Biochemist: The target is a nitrogen fixation protein from Saprospirales: MDNKKMCPSAPLKKGYSVFGKFIDGKLEYYDEIITIDSEMLDTVKRENVRTTMPCVSKGCGNWSGDKCTVPDQMNFFLTPIEDESQFENCPLRKSCRWFFQDGIKACGICPLIETKLFGT

The starting design is a 74-residue minibinder: GPKSLAPVAGHDGLFYLVDRESGEELEMTPSEFRELAEFERELRRRGLERMTNDEVMAEVRAFLEEVRAREAAQ

Structure prediction before any mutation:
């Protein structure tokens, strides 16, 4: 496990976790990371939460051999959030793959990045 | 472009332009996605904000066909 870093854009799946919710298009971070259980799966929509799972590094199609390429690729299309208070309180930051690679600049685009799981 | 067209990163390593109104998706490689970002600048010069989702998707599809044809000739 490459430093046991976490992907900040995971599927909504039992055993993964949420770390924020979208209110009026803005990501509001929880105080802590919350494990997804069956009750949450029944009541929460994927588009309304932000999720995390262990970064698989070599097992992920976005792994370049030494880094996750998603932030770099998506940055070409995204205008970063300029108000740093909007991403100041992320509970995942200490273990986040994207933050580890690019620092706080990754956090300014993270709420705008959308991913999808292959085959589902 | 229209708000309902979205770039999406796939966990499979591919990228997508998704039309949320129709559900249409255009799949592309990382290299094609990077070239699309440059092509978007040209579309903005041509009036991207006045184009419909269908018109944008048609332009992107034609662009991807051209890129793929160029690469196949290599």
């Amino acid at each position: 496990m490459d430093n046991k870093k976490m992907c900040p854009s995971a599927p909504l799946k039992k055993g993964y976790s949420v770390f924020g919710k979208f209110i009026d298009g803005k990501l509001e971070y929880y105080d802590e990371i919350i494990t997804i259980d069956s009750e949450m799966l029944d009541t929460v929509k994927r588009e309304n939460v932000r999720t995390t799972m262990p970064c698989v590094s070599k097992g992920c199609g976005n792994w370049s051999g030494d880094k996750c390429t998603v932030p770099d690729q998506m940055n070409f299309f995204l205008t970063p959030i300029e108000d740093e208070s909007q991403f100041e309180n992320c509970p995942l930051r200490k273990s986040c793959r994207w933050f580890f690679q690019d620092g706080i600049k990754a956090c300014g685009i993270c709420p705008l990045i959308e991913t999808k799981l292959f085959g589902t | 472009g229209p708000k309902s067209l979205a770039p999406v990163a796939g966990h499979d390593g591919l990228f997508y332009l998704v039309d949320r109104e129709s559900g249409e998706e255009l799949e592309m490689t990382p290299s094609e996605f990077r070239e699309l970002a440059e092509f978007e600048r040209e579309l903005r010069r041509r009036g991207l904000e006045r184009m419909t989702n269908d018109e944008v998707m048609a332009e992107v599809r034609a662009f991807l066909e051209e890129v793929r044809a160029r690469e196949a000739a290599q």

How does it sit?

Structural biologist: None of these binders has been made or assayed, so every structure and binding effect is a prediction. The binder's first strand runs along target E114 to K116, while its second strand and first helix cover a largely hydrophobic patch formed by target Q73, M74, F76 and F77.

Biochemist: The first step is F33V, in that helix. Binder F33 packs against target Q73, M74 and F77. I claim the variant and the starting design, our template, bind about equally. True or false?

Structural biologist: False; it is predicted to bind worse, and has no reliable pose. Valine probably cannot cover the surface that the ring does.

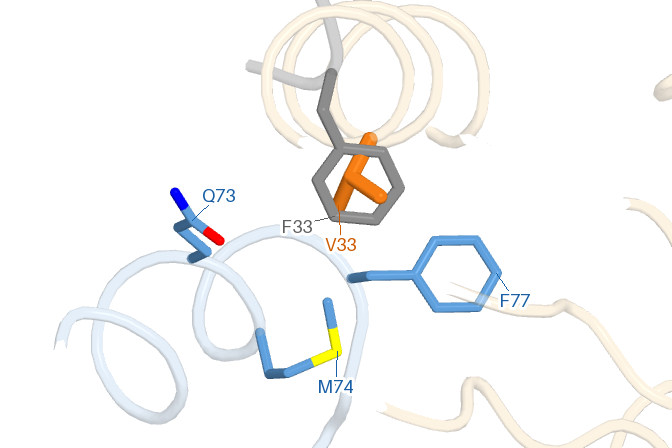
F33V beside target Q73, M74 and F77, with the old side chain gray, the new one orange and target residues blue. Throughout, dashed lines are the polar contacts of just the one model drawn; the text follows the consensus of the predictions, so the two can differ.

Biochemist: Next come P7I and F15Y, one on each of those strands. P7 touches target M74 and F77, and F15 touches Q73 and M74. Would this variant bind less well?

Structural biologist: No, it is expected to bind better, and becomes the template. Both positions keep their partners, the pose shifts, and I7 also reaches target F118, which now forms a backbone hydrogen bond with binder L5. Isoleucine may suit a strand better than proline, but neither mutation can take the credit alone.

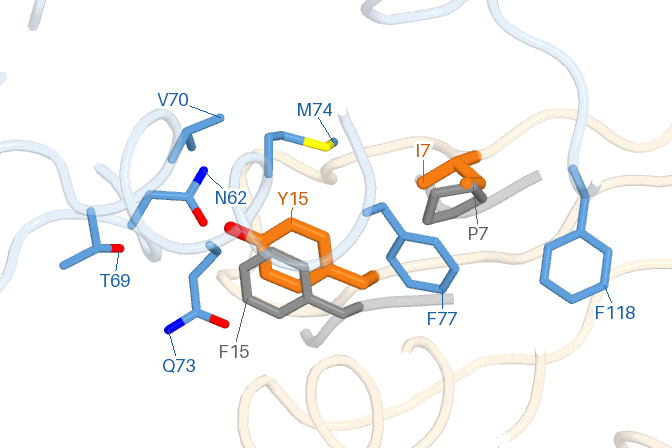
P7I and F15Y near target Q73, M74, F77 and F118.

Biochemist: Y15 lies against target Q73 and M74. If we make Y15M, do we lose affinity?

Structural biologist: Yes, predicted affinity falls sharply, with no dependable pose. A flexible chain seems a poor substitute for a flat ring here.

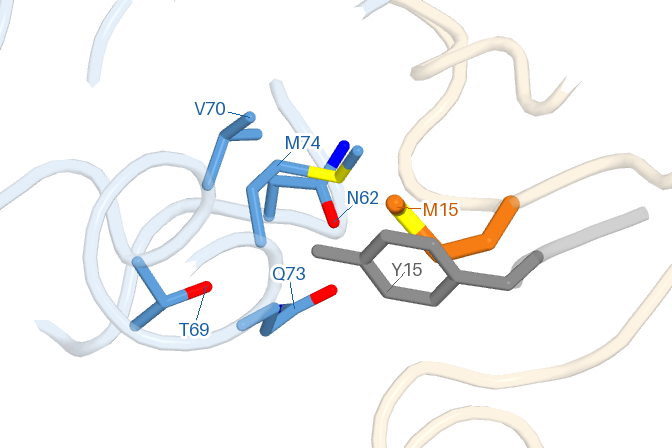
Y15M with target V70, Q73 and M74.

Biochemist: In the first helix, A37 touches target F76 and F77. E40 packs against F77, F118 and G119, and hydrogen-bonds to the G119 backbone. Does binding get worse or better with A37L and E40D?

Structural biologist: Much worse, most likely, and the placement is uncertain. Leucine may crowd the target's rings, or the shorter aspartate may fall short of G119.

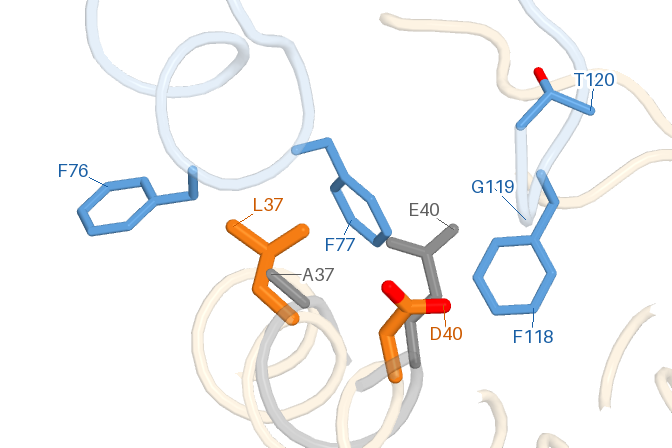
A37L and E40D laid onto the template's pose, near target F76, F77 and G119.

Biochemist: Now Y15F with F33L. Both old rings contact target Q73 and M74, and F33 also meets F77. Is it true that this variant binds about as well as the template?

Structural biologist: False; it is modelled to bind far worse, without a trustworthy pose. Losing a hydroxyl and a ring together may weaken their shared patch, though this step cannot apportion the blame.

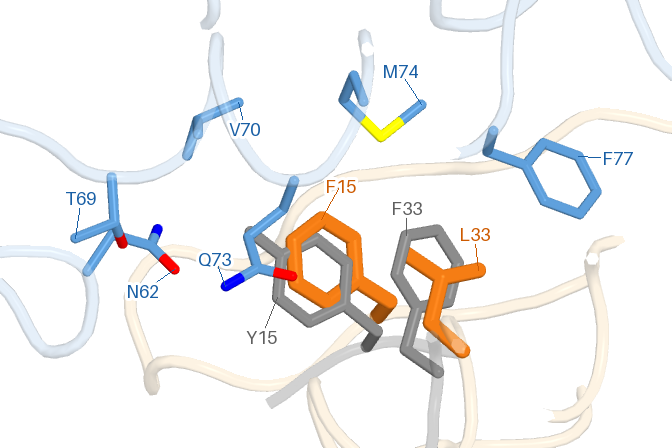
Y15F and F33L beside target Q73, M74 and F77.

Biochemist: A9, on the first strand, rests on target V70. Would A9K bind less well?

Structural biologist: Yes, far less well in the prediction, with no convincing pose. A long, positively charged chain may be hard to bury against valine.

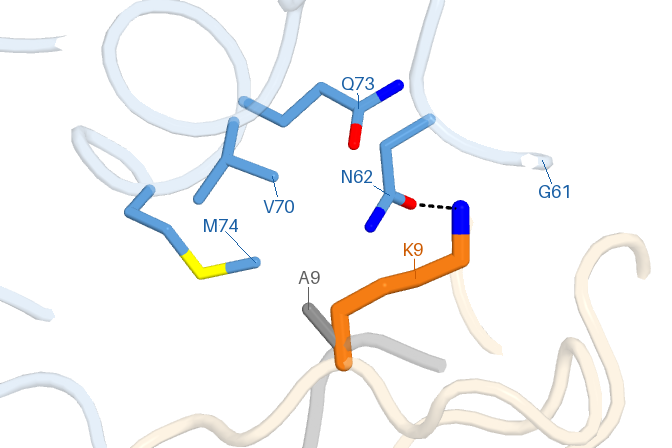
A9K near target N62, V70 and M74.

Biochemist: And if we make A9H at that same contact with V70, do we lose affinity?

Structural biologist: No, we gain a great deal of predicted affinity, and this is the new template. H9 keeps V70 and hydrogen-bonds to target S9, while binder R20 picks up target E47. So there is room beyond alanine, apparently for a compact ring that can both pack and hydrogen-bond.

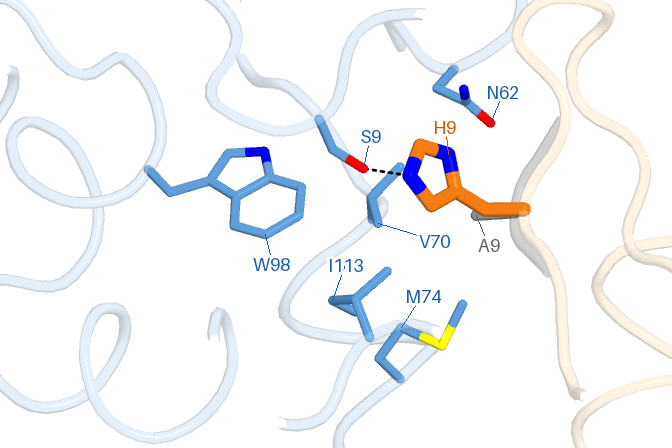
A9H with target S9, V70 and M74.

Biochemist: L5, on the first strand, shares a backbone hydrogen bond with target F118, and helical R41 only grazes F76. Are L5K and R41K together worse or better for binding?

Structural biologist: Worse, most likely. Neither lysine holds a steady contact, and binder I7 and L17 lose target F118. Although H9 gains contacts with target E114 and T115, the looser grip on F118 may outweigh them.

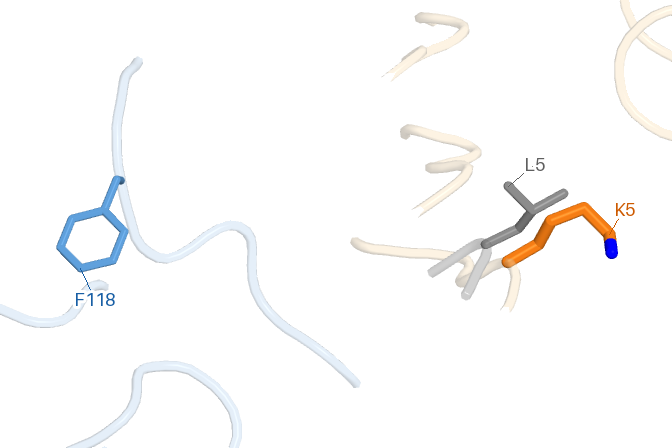
L5K beside target F118.

Biochemist: P2, in a loop, brushes target F118, and P30, in the first helix, brushes Q73. I claim P2I with P30T leaves binding about equal. True or false?

Structural biologist: False; computed binding is worse. I2 has no lasting contact, and T30 now packs against target Q73. The contacts don't explain the decline.

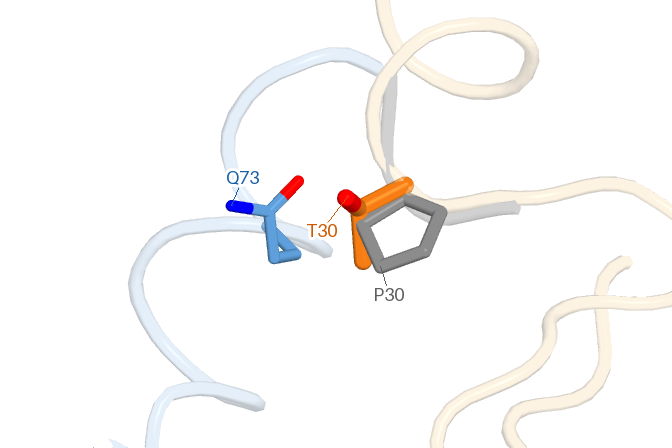
P30T beside target Q73.

Biochemist: Take F33L by itself, replacing the ring that spans target Q73, M74 and F77. Would it bind less well?

Structural biologist: Yes, it is expected to. L33 keeps Q73 and F77 but misses M74. Binder R34 gains a hydrogen bond to target Q73, while A37 loses F76. As with valine, an aliphatic group seems unable to cover the whole patch.

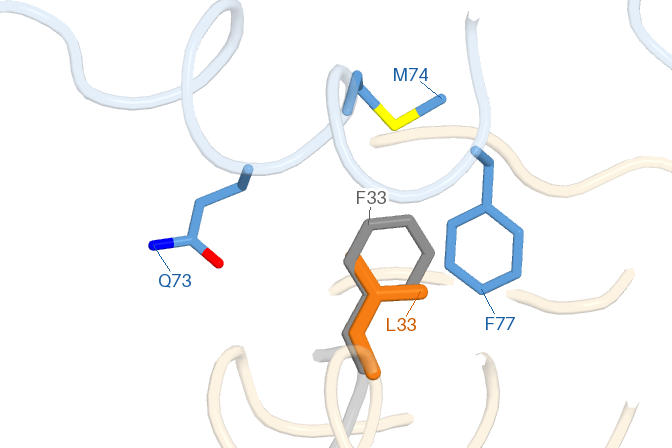
F33L with target Q73, M74 and F77.

Biochemist: G13, in the loop between the strands, makes only faint contact with target G61 and N62. Does G13T cost affinity?

Structural biologist: Yes, modelled affinity drops steeply, and no clear pose emerges. The turn may need backbone angles that favor glycine, or lack room for a branched side chain.

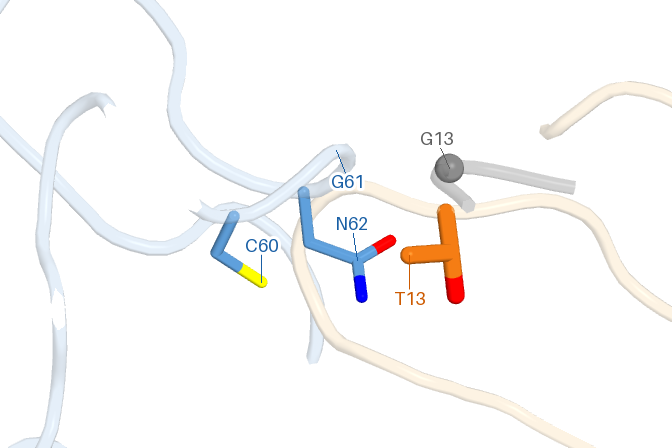
G13T laid onto the template's pose, near target C60, G61 and N62.

Biochemist: A6, on the first strand, hardly touches target E114 and L117. Worse or better with A6V?

Structural biologist: Most likely neither, so the template stays. V6 packs against target E114 and binder L48 meets F118, but R20 and R44 lose hydrogen bonds to the target backbone. The gains and losses may cancel.

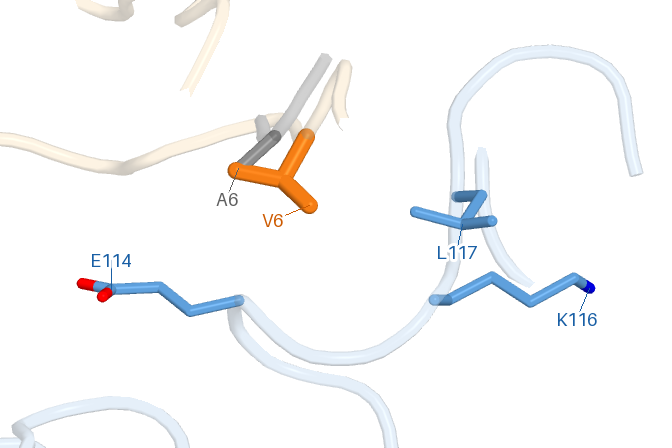
A6V near target E114, K116 and L117.

Biochemist: Now V8L and Y16F, both on strands. V8 leans on target E114, and Y16 has no stable contact. True or false: binding stays about the same?

Structural biologist: False; it is predicted to improve, and we carry both mutations forward. L8 still meets E114, and F16 makes no steady contact. Elsewhere, I7 gains a backbone hydrogen bond with target K116, G13 gains one to N62, and L48 reaches F118, while H11 gives up target S9, M53 and G61. The benefit may come from how the strands settle, with neither mutation isolated.

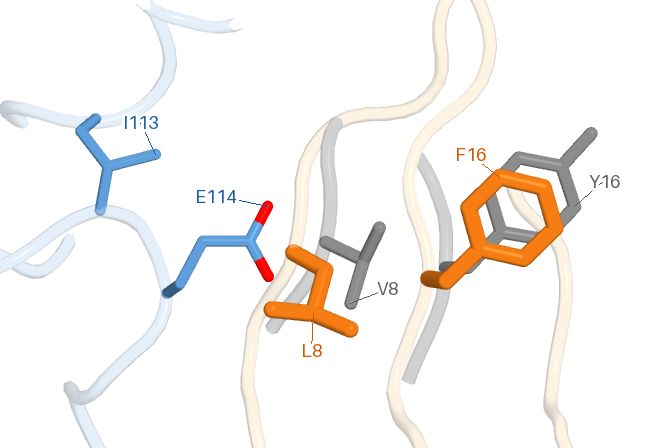
V8L and Y16F, with target I113 and E114.

Biochemist: L5 has its backbone bond with target F118. R44, in the first helix, packs on G119 and hydrogen-bonds to the backbone of G119 and T120. Would L5A with R44Y bind less well?

Structural biologist: Yes, far less well by prediction, with the pose unresolved. Tyrosine probably cannot reproduce arginine's hold on the target's tail, and trimming L5 may contribute.

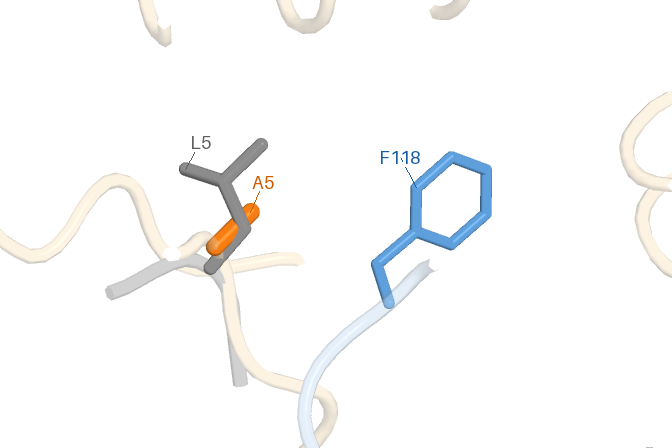
L5A laid onto the template's pose, beside target F118.

Biochemist: Back to Y15, against target Q73 and M74. If we make Y15E, does affinity fall?

Structural biologist: Yes, computed affinity falls a long way, and no pose is credible. Like methionine, glutamate lacks the ring, and it would also put a charge beside hydrophobic M74.

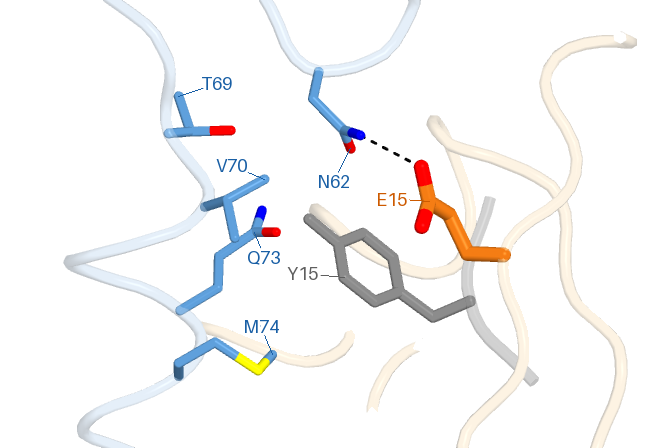
Y15E near target V70, Q73 and M74.

Biochemist: Loop residue S4 skims target L117, and L8 packs against E114. Does binding get worse or better with S4E and L8T?

Structural biologist: Worse, most likely. E4 still only skims L117, while T8 keeps E114 and adds a hydrogen bond to it. Neighboring strand residues gain contacts too, but binder A37 loses target F76. Extra contacts need not help, and the cause here is unclear.

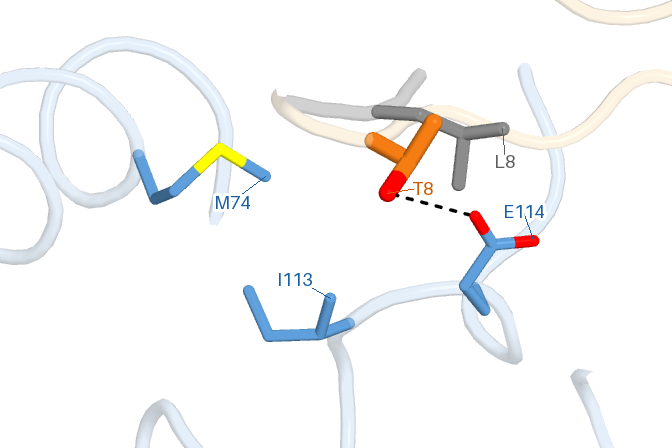
L8T with target M74, I113 and E114.

Biochemist: H9 bonds to target S9 and packs on V70, and F33 covers Q73, M74 and F77. I claim H9Y with F33N binds about as well as the template. True or false?

Structural biologist: False; the prediction is far worse, with no settled pose. Tyrosine may be too long for histidine's niche, and asparagine removes a ring that already looks important. Either could be responsible.

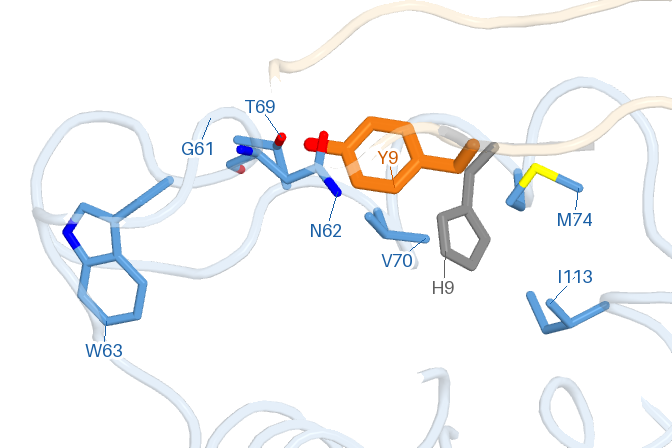
H9Y laid onto the template's pose, near target N62, V70 and M74.

Biochemist: I7 packs against target F77 and F118, and its backbone pairs with K116. Would I7T bind less well?

Structural biologist: Yes, it is expected to bind much less well, and cannot be placed reliably. Threonine keeps the branching but is smaller and polar, probably a poor match for phenylalanine rings.

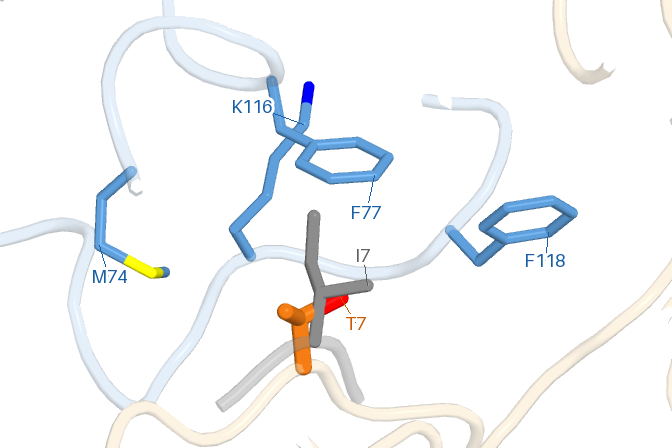
I7T beside target F77, K116 and F118.

Biochemist: Which design comes out best overall?

Structural biologist: The one carrying P7I, V8L, A9H, F15Y and Y16F. It is predicted to bind far better than the start, with a confidently modelled interface: GPKSLAILHGHDGLYFLVDRESGEELEMTPSEFRELAEFERELRRRGLERMTNDEVMAEVRAFLEEVRAREAAQ

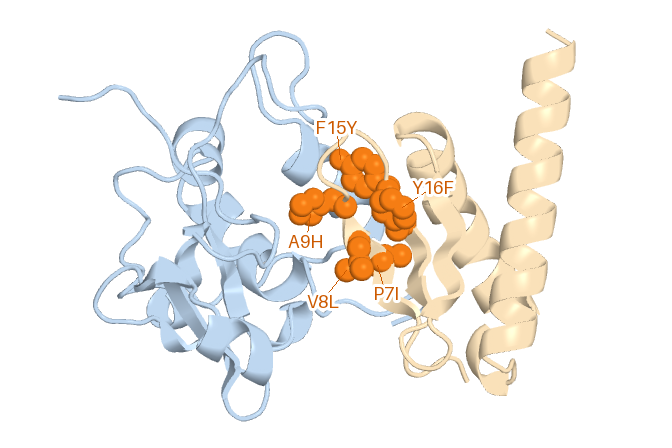
The final complex, with the target pale blue, the binder pale orange and side chains that differ from the start as orange spheres.

Biochemist: So what does this target want from a binder?

Structural biologist: The predictions favor hydrophobic cover for target M74, F77 and F118, with isoleucine at binder position 7, tyrosine at 15 and phenylalanine at 33. They favor histidine at 9, reaching target S9 and V70, and glycine at 13, beside G61 and N62. Binder L5 and I7 pair with the target backbone, R20 forms salt bridges with target E47 and E114, and E40 and R44 hold the tail. Those last two, along with L5 and the small A37, look worth keeping, though each changes only alongside another mutation. Position 6 tolerates alanine or valine. The predictions disfavor losing the rings at 15 or 33, lysine at 9, and threonine at 7 or 13.